User: The target is the HMG box from Ancylostoma ceylanicum, and the binder is a 76-residue minibinder.
Target sequence: MSGVMSNWLAAQPKLTAKSKSGYILFSAEIRKRIMHENPDSGFGEVSKIVGIEWKKLSDDQKRQYEVRAEYIASERAKQEAARAASEKSLQVRCLLLFSYHN
Starting binder sequence: MSEIEKLLEIIKLYLAIMEANPDAYDEFKDEFQNKLLEAGEVVADMEDPEEYKRVVKFMDEAHEALQEIKAKKEAQ

This is the structural model for those sequences.
Amino acid sequence: MSGVMSNWLAAQPKLTAKSKSGYILFSAEIRKRIMHENPDSGFGEVSKIVGIEWKKLSDDQKRQYEVRAEYIASERAKQEAARAASEKSLQVRCLLLFSYHN
Amino acid sequence: MSEIEKLLEIIKLYLAIMEANPDAYDEFKDEFQNKLLEAGEVVADMEDPEEYKRVVKFMDEAHEALQEIKAKKEAQ
């Protein structure tokens, strides 16, 4: 597995294949800029502004975020499945080794 | 129950879990954050100023509470 892909994926928001994943990805990408432009605004007000900006996007732009979000969620699901399988395999091997030597 | 009230209840639940056990922070922080962002989308559609004010105050407090849990976890 490429270290470049793993680093890029780790920097992305932790998405699942839920509705709103495109919005969550969009939020993660623009939030720092919105905070910089509105230094006196709290978390809730910044979050409202992010929501307003999302509504300005065309349907095609929202679709692009949804596609990207689905890809990220799929890649994270693959990583989680591989990690879980490795942990299971190690547990089974430890049990077999114990049984073999006893 | 309205969409916003469902979101707020889920956020309260995750916060209660992490407040009770700071070691749960790593497990629940991302979903908590995602629910806060979803609440922001709903807030963008709010026309009722009293509901807007109430929800924004809650979001600010929840965000601050998460930062305090993070700091407590990291100080261990």
Structures and outcomes alike are computed, not measured: each effect comes from comparing how a structure prediction model scores the interfaces. The first step makes three swaps, Glu31→Asp, Glu41→Lys and Ile69→Leu. On helix 2, Glu31 salt-bridges the target's Lys18, while Glu41 salt-bridges Lys20 and also meets Tyr23. Ile69, on helix 3, has no steady contact. Would this variant be preferred over the start?

Expert: Yes, it is predicted to bind better, so all three swaps carry forward. Asp31 now hydrogen-bonds Thr16 instead of pairing with Lys18. Lys41 loses the salt bridge but keeps its backbone hydrogen bond to Tyr23 and its contact there. Losing two salt bridges to lysines would not suggest a gain, so the contacts don't explain this result.

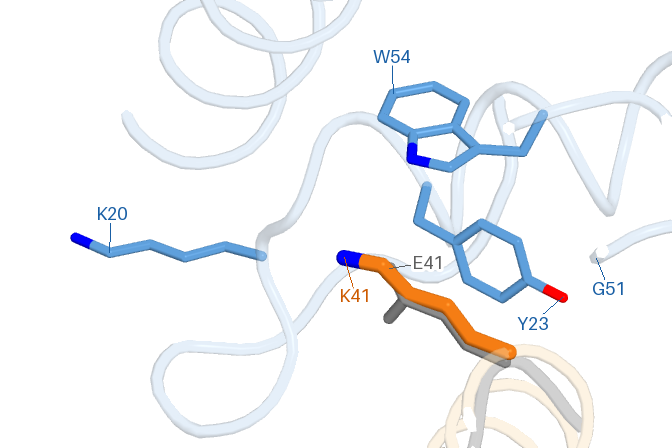
Glu41→Lys beside the target's Lys20, Tyr23, Gly51 and Trp54, with the old side chain gray, the new one orange and the target's residues blue. These views use one predicted model apiece and draw its polar contacts as dashes; only those that persist from model to model count as bonds in the text.

User: On that design, take Asp30→Ser, Met59→Ile and His63→Asn. Asp30 sits against the target's Lys14, Met59 against Phe43 and Gly44, and His63 against Phe43. True or false: this strengthens binding?

Expert: False; predicted binding gets much weaker, and the best design so far stands. Yet Ser30, Ile59 and Asn63 all still reach the same target residues. Ser30 does give up a negative charge beside Lys14, which may contribute, but the contacts don't account for so large a drop.

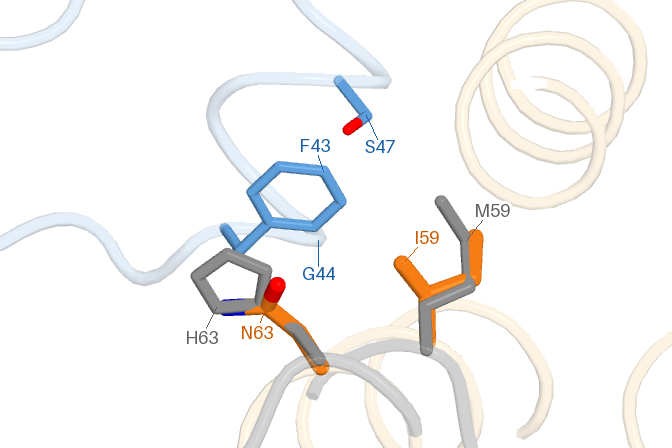
Met59→Ile and His63→Asn near the target's Phe43, Gly44 and Ser47.

User: Now I'm planning Asp31→His, Leu37→Tyr and Met59→Asn. Asp31 hydrogen-bonds the target's Thr16, Leu37 lies against Ile24, Ser27 and Arg31, and Met59 covers Phe43 and Gly44. What happens to binding?

Expert: It is predicted to decrease sharply, so none of these is kept. Tyr37 actually gains contact, reaching the target's Phe43 as well, and His31 stays near Thr16. Asn59, though, only grazes Phe43 and Gly44. A likely factor is that a short polar side chain covers Phe43 less well than Met does, though the three swaps can't be separated.

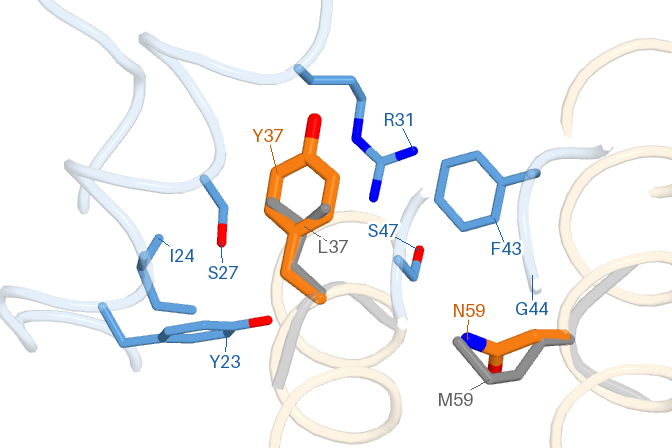
Leu37→Tyr and Met59→Asn, with the target's Tyr23, Ile24, Ser27, Arg31, Phe43, Gly44 and Ser47.

User: The next step is a single swap, Gln33→Tyr on helix 2. Gln33 makes only light contact with the target's Phe43. Which direction does binding move?

Expert: Upward: binding is predicted to improve, and Tyr33 joins the best design so far. It now rests firmly against the target's Phe43. An aromatic ring probably suits that aromatic neighbor better than a polar Gln. Because nothing else changed, the gain belongs to this swap.

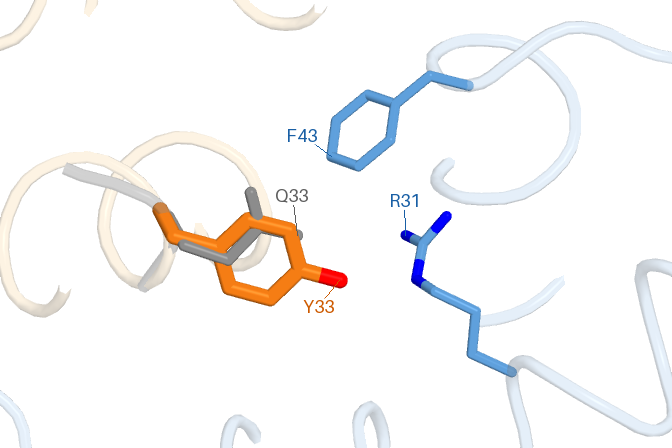
Gln33→Tyr facing the target's Phe43, with Arg31 nearby.

User: With Tyr33 in place, consider Asp31→Glu, Tyr33→Met and His63→Gln. Asp31 hydrogen-bonds the target's Thr16 and Ser19 and touches Lys18; Tyr33 and His63 both lie on Phe43. Would this be preferred over the best design so far?

Expert: No, the best design so far is predicted to bind better. Glu31 keeps both hydrogen bonds, and Met33 and Gln63 still meet Phe43. Elsewhere, the binder's Asn34 loses a hydrogen bond to Ser19 and its Lys41 loses contact with Trp54. Replacing two aromatic side chains next to Phe43 may be part of the cost, but the swaps came together.

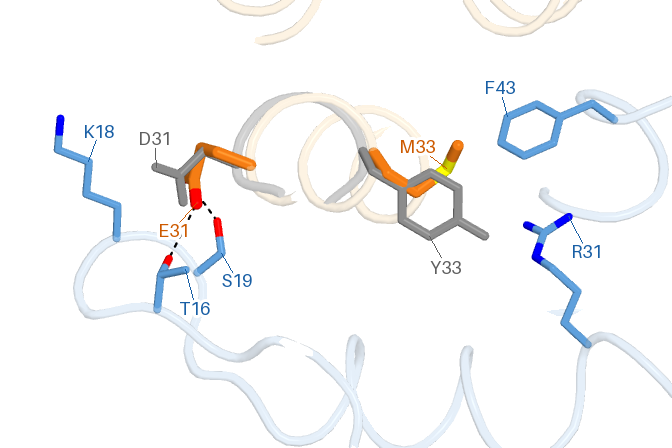
Asp31→Glu and Tyr33→Met around the target's Thr16, Lys18, Ser19, Arg31 and Phe43.

User: True or false: Tyr52→Lys alone strengthens binding? Tyr52 is on helix 3, against the target's Lys48.

Expert: False; predicted binding gets weaker, so Tyr52 stays for now. Lys52 hardly meets Lys48. Elsewhere, Asp31 trades its Thr16 contacts for a salt bridge with Lys18. The likely reason is charge: this places a second lysine near one the target already has, on a binder that also carries Lys41.

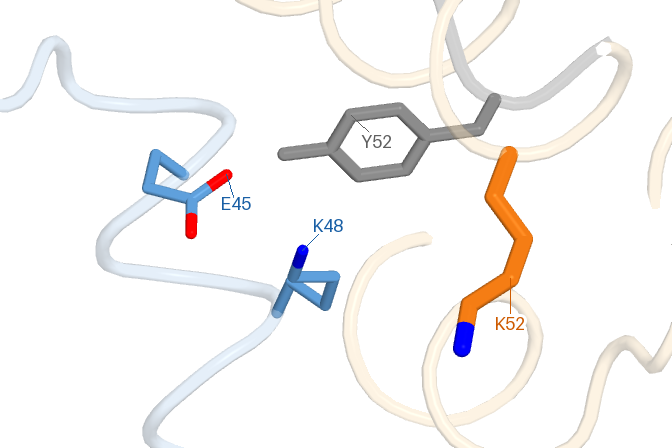
Tyr52→Lys near the target's Glu45 and Lys48.

User: I'm planning Tyr52→Lys again, this time with Leu15→Ala and Lys41→Glu. Leu15, on helix 1, has no steady contact. Lys41 touches the target's Tyr23 and Trp54, and Tyr52 touches Lys48. What happens to binding?

Expert: It is predicted to increase, and all three swaps carry forward. Glu41 restores the starting residue and its salt bridge with the target's Lys20, and adds a hydrogen bond to Trp54. Asp31 now salt-bridges Lys18, while Lys52 has no steady contact. Negative charge facing Lys20 plausibly helps, but no variant here isolates it.

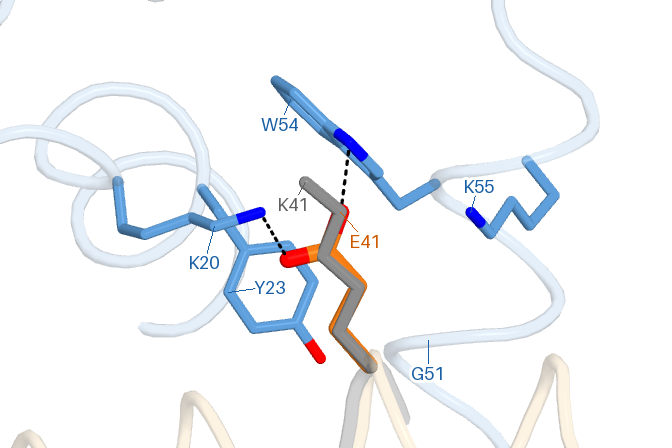
Lys41→Glu among the target's Lys20, Tyr23, Gly51, Trp54 and Lys55.

User: From there, take Tyr33→Ile, Gly40→Asp and His63→Ser. Tyr33 and His63 lie on the target's Phe43, and Gly40 sits lightly against Tyr23, Ser47, Lys48 and Gly51. Which direction does binding move?

Expert: Downward: binding is predicted to deteriorate badly, and the model no longer places the binder with any confidence, so there are no new contacts to read. One suspect is Asp40, which puts a side chain where Gly had none, close to the target's helices.

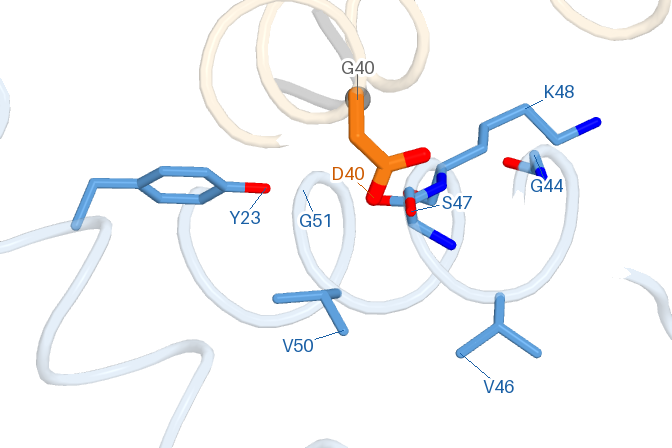
Gly40→Asp laid onto the earlier design's pose, near the target's Tyr23, Gly44, Val46, Ser47, Lys48, Val50 and Gly51.

User: What about Glu41→Lys, Val56→Arg and His63→Tyr? Glu41 salt-bridges the target's Lys20 and meets Tyr23 and Trp54, Val56 touches Gly44, and His63 touches Phe43. Would this be preferred?

Expert: No, the best design so far is predicted to bind far better. Lys41 keeps only Tyr23, Arg56 lands close to Lys48, and Tyr63 stays on Phe43. Two added positive charges near the target's lysines are the likely problem, though their shares can't be told apart.

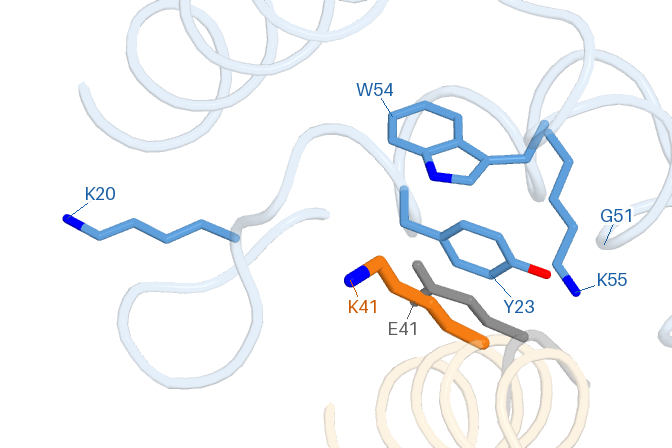
Glu41→Lys beside the target's Lys20, Tyr23, Gly51, Trp54 and Lys55.

User: True or false: Leu36→Ile, Leu37→Ala and His63→Val together strengthen binding? All three original residues contact the target's Phe43.

Expert: False; predicted binding gets much weaker, and again no trustworthy placement emerges. Ala37 is much smaller than Leu and may leave Phe43 poorly covered, but with three neighbors of Phe43 changed at once, the blame can't be assigned.

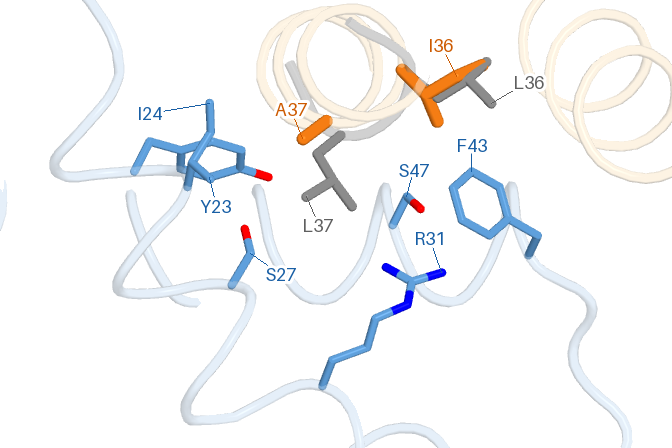
Leu36→Ile and Leu37→Ala laid onto the earlier design's pose, near the target's Tyr23, Ile24, Ser27, Arg31, Phe43 and Ser47.

User: I'm planning Leu36→Asn, Glu38→Trp and Met59→Phe. Leu36 covers the target's Phe43, Glu38 lies along Lys20, and Met59 meets Phe43 and Gly44. What happens to binding?

Expert: It is predicted to decrease sharply, and the swaps are dropped. Asn36 still reaches Phe43 and Trp38 still reaches Lys20, but Phe59 has only slight contact with Phe43 and Gly44. That weaker contact, despite a large greasy side chain, may be part of the loss.

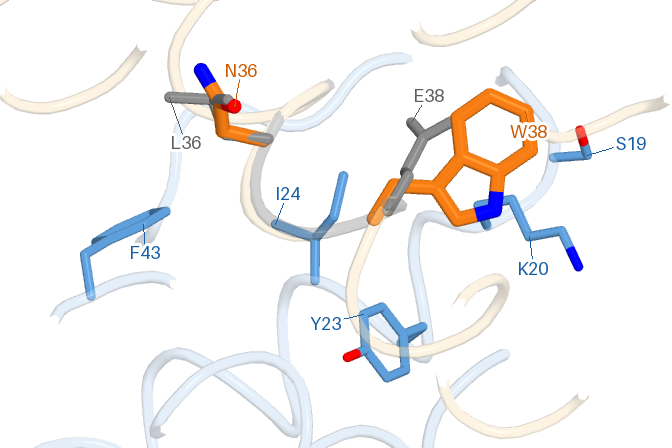
Leu36→Asn and Glu38→Trp near the target's Ser19, Lys20, Tyr23, Ile24 and Phe43.

User: Next come Glu3→Asp, Asp30→Trp and Leu37→Phe. Glu3, on helix 1, just reaches the target's Lys20; Asp30 touches Lys14 and Leu37 touches Phe43. Which direction does binding move?

Expert: Downward: binding is predicted to deteriorate. Trp30 covers Pro13 and Lys14, and Phe37 spreads over Ser27, Ala28, Arg31 and Phe43. But the binder's Glu41 loses Trp54, and Asp31 moves its salt bridge from Lys18 to Lys14. The larger side chains may gain local contact at the expense of contacts elsewhere.

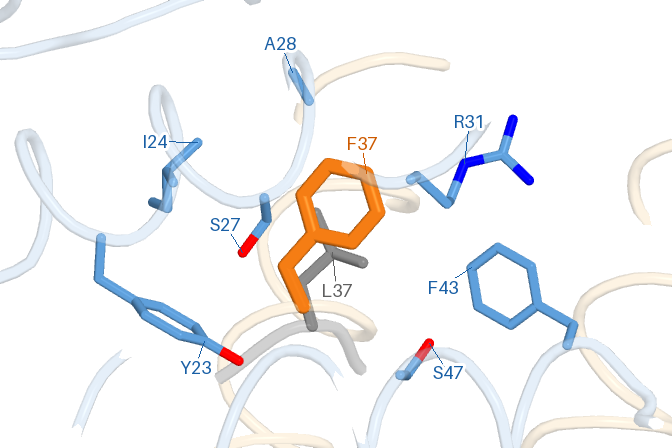
Leu37→Phe among the target's Tyr23, Ile24, Ser27, Ala28, Arg31, Phe43 and Ser47.

User: Consider Asn34→Ile, Glu41→Gln and His63→Tyr. Asn34's side chain hydrogen-bonds the backbone of the target's Lys14 and touches Ile24. Glu41 holds Lys20, Tyr23 and Trp54, and His63 meets Phe43. Would this be preferred?

Expert: No; neither is predicted to bind better, so the best design so far stays. Ile34 keeps Ile24 but loses the hydrogen bond, and uncharged Gln41 keeps Tyr23 and Trp54 but not the salt bridge. Asp30 gains a salt bridge with Lys14. Gains and losses may roughly cancel.

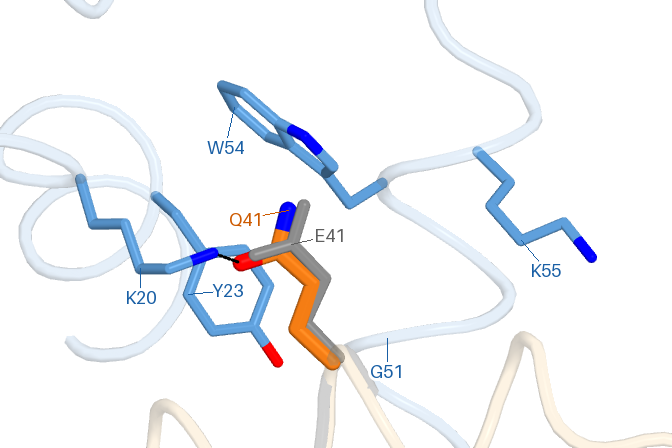
Glu41→Gln beside the target's Lys20, Tyr23, Gly51, Trp54 and Lys55.

User: True or false: His63→Tyr on its own strengthens binding? His63 rests on the target's Phe43.

Expert: False; predicted binding is essentially unchanged, and His63 stays. Tyr63 rests on Phe43 too. One aromatic ring probably stands in for another here.

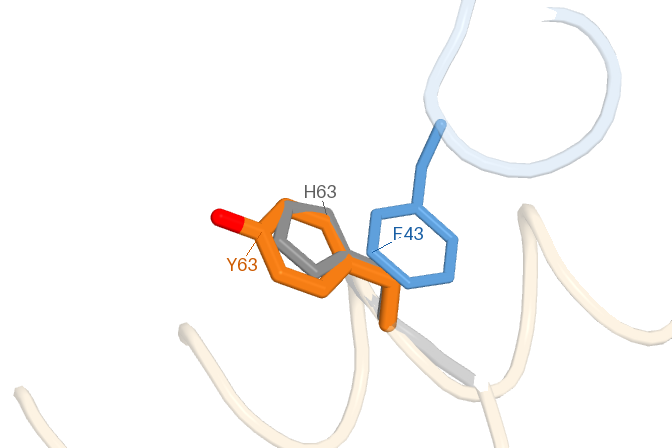
His63→Tyr against the target's Phe43.

User: I'm planning Asp30→Glu, Leu37→Met and His63→Leu. Asp30 touches the target's Lys14, while Leu37 and His63 touch Phe43. What happens to binding?

Expert: It is predicted to decrease sharply, and the binder shifts on the target. Glu30 has no steady contact, Met37 meets Ile24 rather than Phe43, and Leu63 keeps Phe43. Asp31 also loses Lys18. These swaps look mild in charge and size, so chemistry alone doesn't explain the shift.

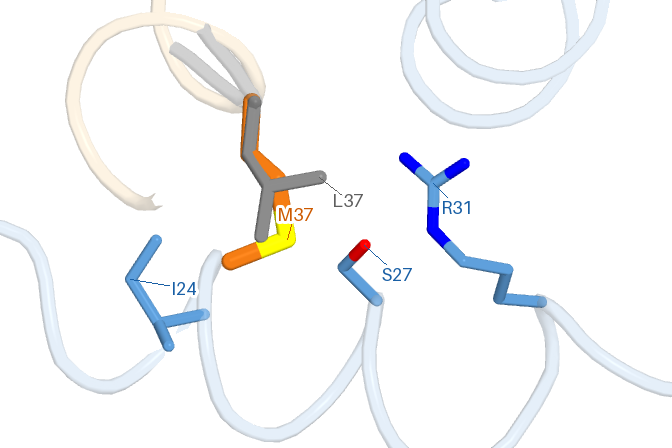
Leu37→Met near the target's Ile24, Ser27 and Arg31, with the old binder laid onto the new pose.

User: Now try Leu36→Gln, Glu41→Met and Val43→Ala. Leu36 covers the target's Phe43, Glu41 holds Lys20, Tyr23 and Trp54, and Val43 touches Lys48. Which direction does binding move?

Expert: No directional change is predicted, so nothing carries forward. Gln36 and Ala43 keep their neighbors. Met41 loses the salt bridge but still lies against Lys20, Tyr23 and Trp54. Its greasy contact may make up for the lost charge.

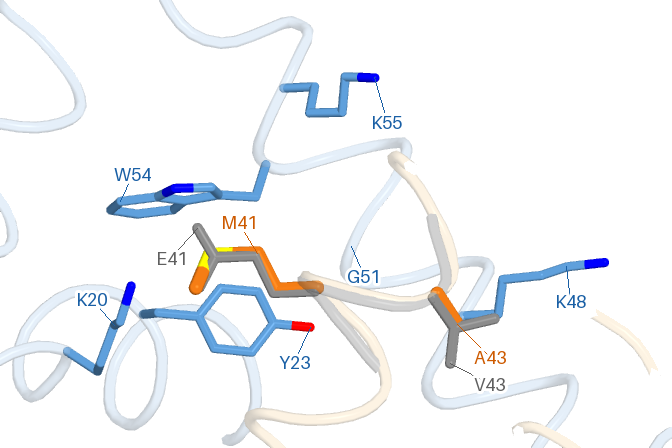
Glu41→Met and Val43→Ala near the target's Lys20, Tyr23, Lys48, Gly51, Trp54 and Lys55.

User: And Gly40→His, Glu41→Trp and Asp45→Gln? Gly40 lightly meets the target's Tyr23, Ser47, Lys48 and Gly51, Glu41 holds Lys20, Tyr23 and Trp54, and Asp45 touches Lys55. Would this be preferred?

Expert: No, the best design so far is predicted to bind far better, and the model finds no reliable placement for this variant. Two much bulkier side chains side by side, one replacing Gly, may not fit against the target.

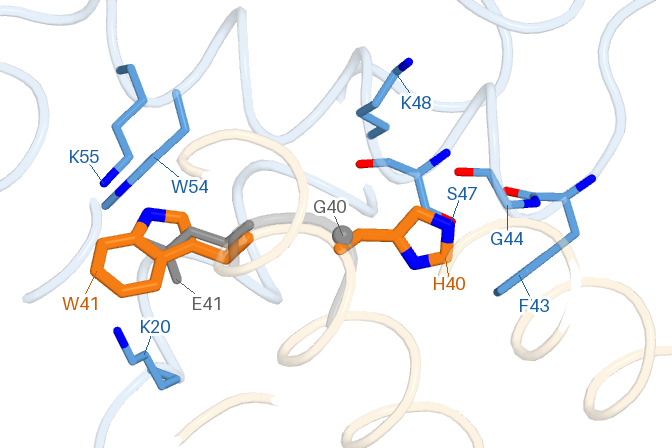
Gly40→His and Glu41→Trp laid onto the earlier design's pose, near the target's Lys20, Phe43, Gly44, Ser47, Lys48, Trp54 and Lys55.

User: Which design is the overall best, and what does this target want from a binder?

Expert: The best is the one reached with Leu15→Ala, Lys41→Glu and Tyr52→Lys, predicted to bind far better than the start. Against the start it carries Leu15→Ala, Glu31→Asp, Gln33→Tyr, Tyr52→Lys and Ile69→Leu.
Final binder sequence: MSEIEKLLEIIKLYAAIMEANPDAYDEFKDDFYNKLLEAGEVVADMEDPEEKKRVVKFMDEAHEALQELKAKKEAQ

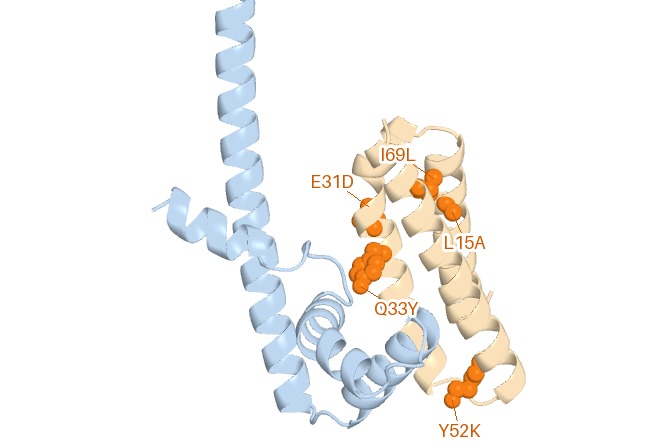
The whole final complex, target pale blue and binder pale orange, with the side chains that differ from the start as orange spheres.

The predictions favor a greasy, partly aromatic patch around the target's Phe43, built from the binder's Tyr33, Leu36, Leu37, Met59 and His63. Tyr33 has the clearest support, since it gained alone. Position 63 accepts His or Tyr; every non-aromatic replacement sat in a losing set. So did every change at 37 and 59, which makes Leu and Met the safer choices. Position 36 is less strict, as Gln was tolerated in one set.

Around that patch, the target's Lys14, Lys18, Lys20 and Lys55 favor acidic neighbors: Asp30, Asp31, Glu38, Glu41 and Asp45. Glu41 is useful but not essential, because Gln and Met appeared in sets that held level. Lys41 gave mixed results, and Tyr52→Lys lost alone yet sat in a winning set, so added positive charge seems to depend on its surroundings. Gly40 is best left small: both larger replacements came in sets that lost any reliable placement, though never alone.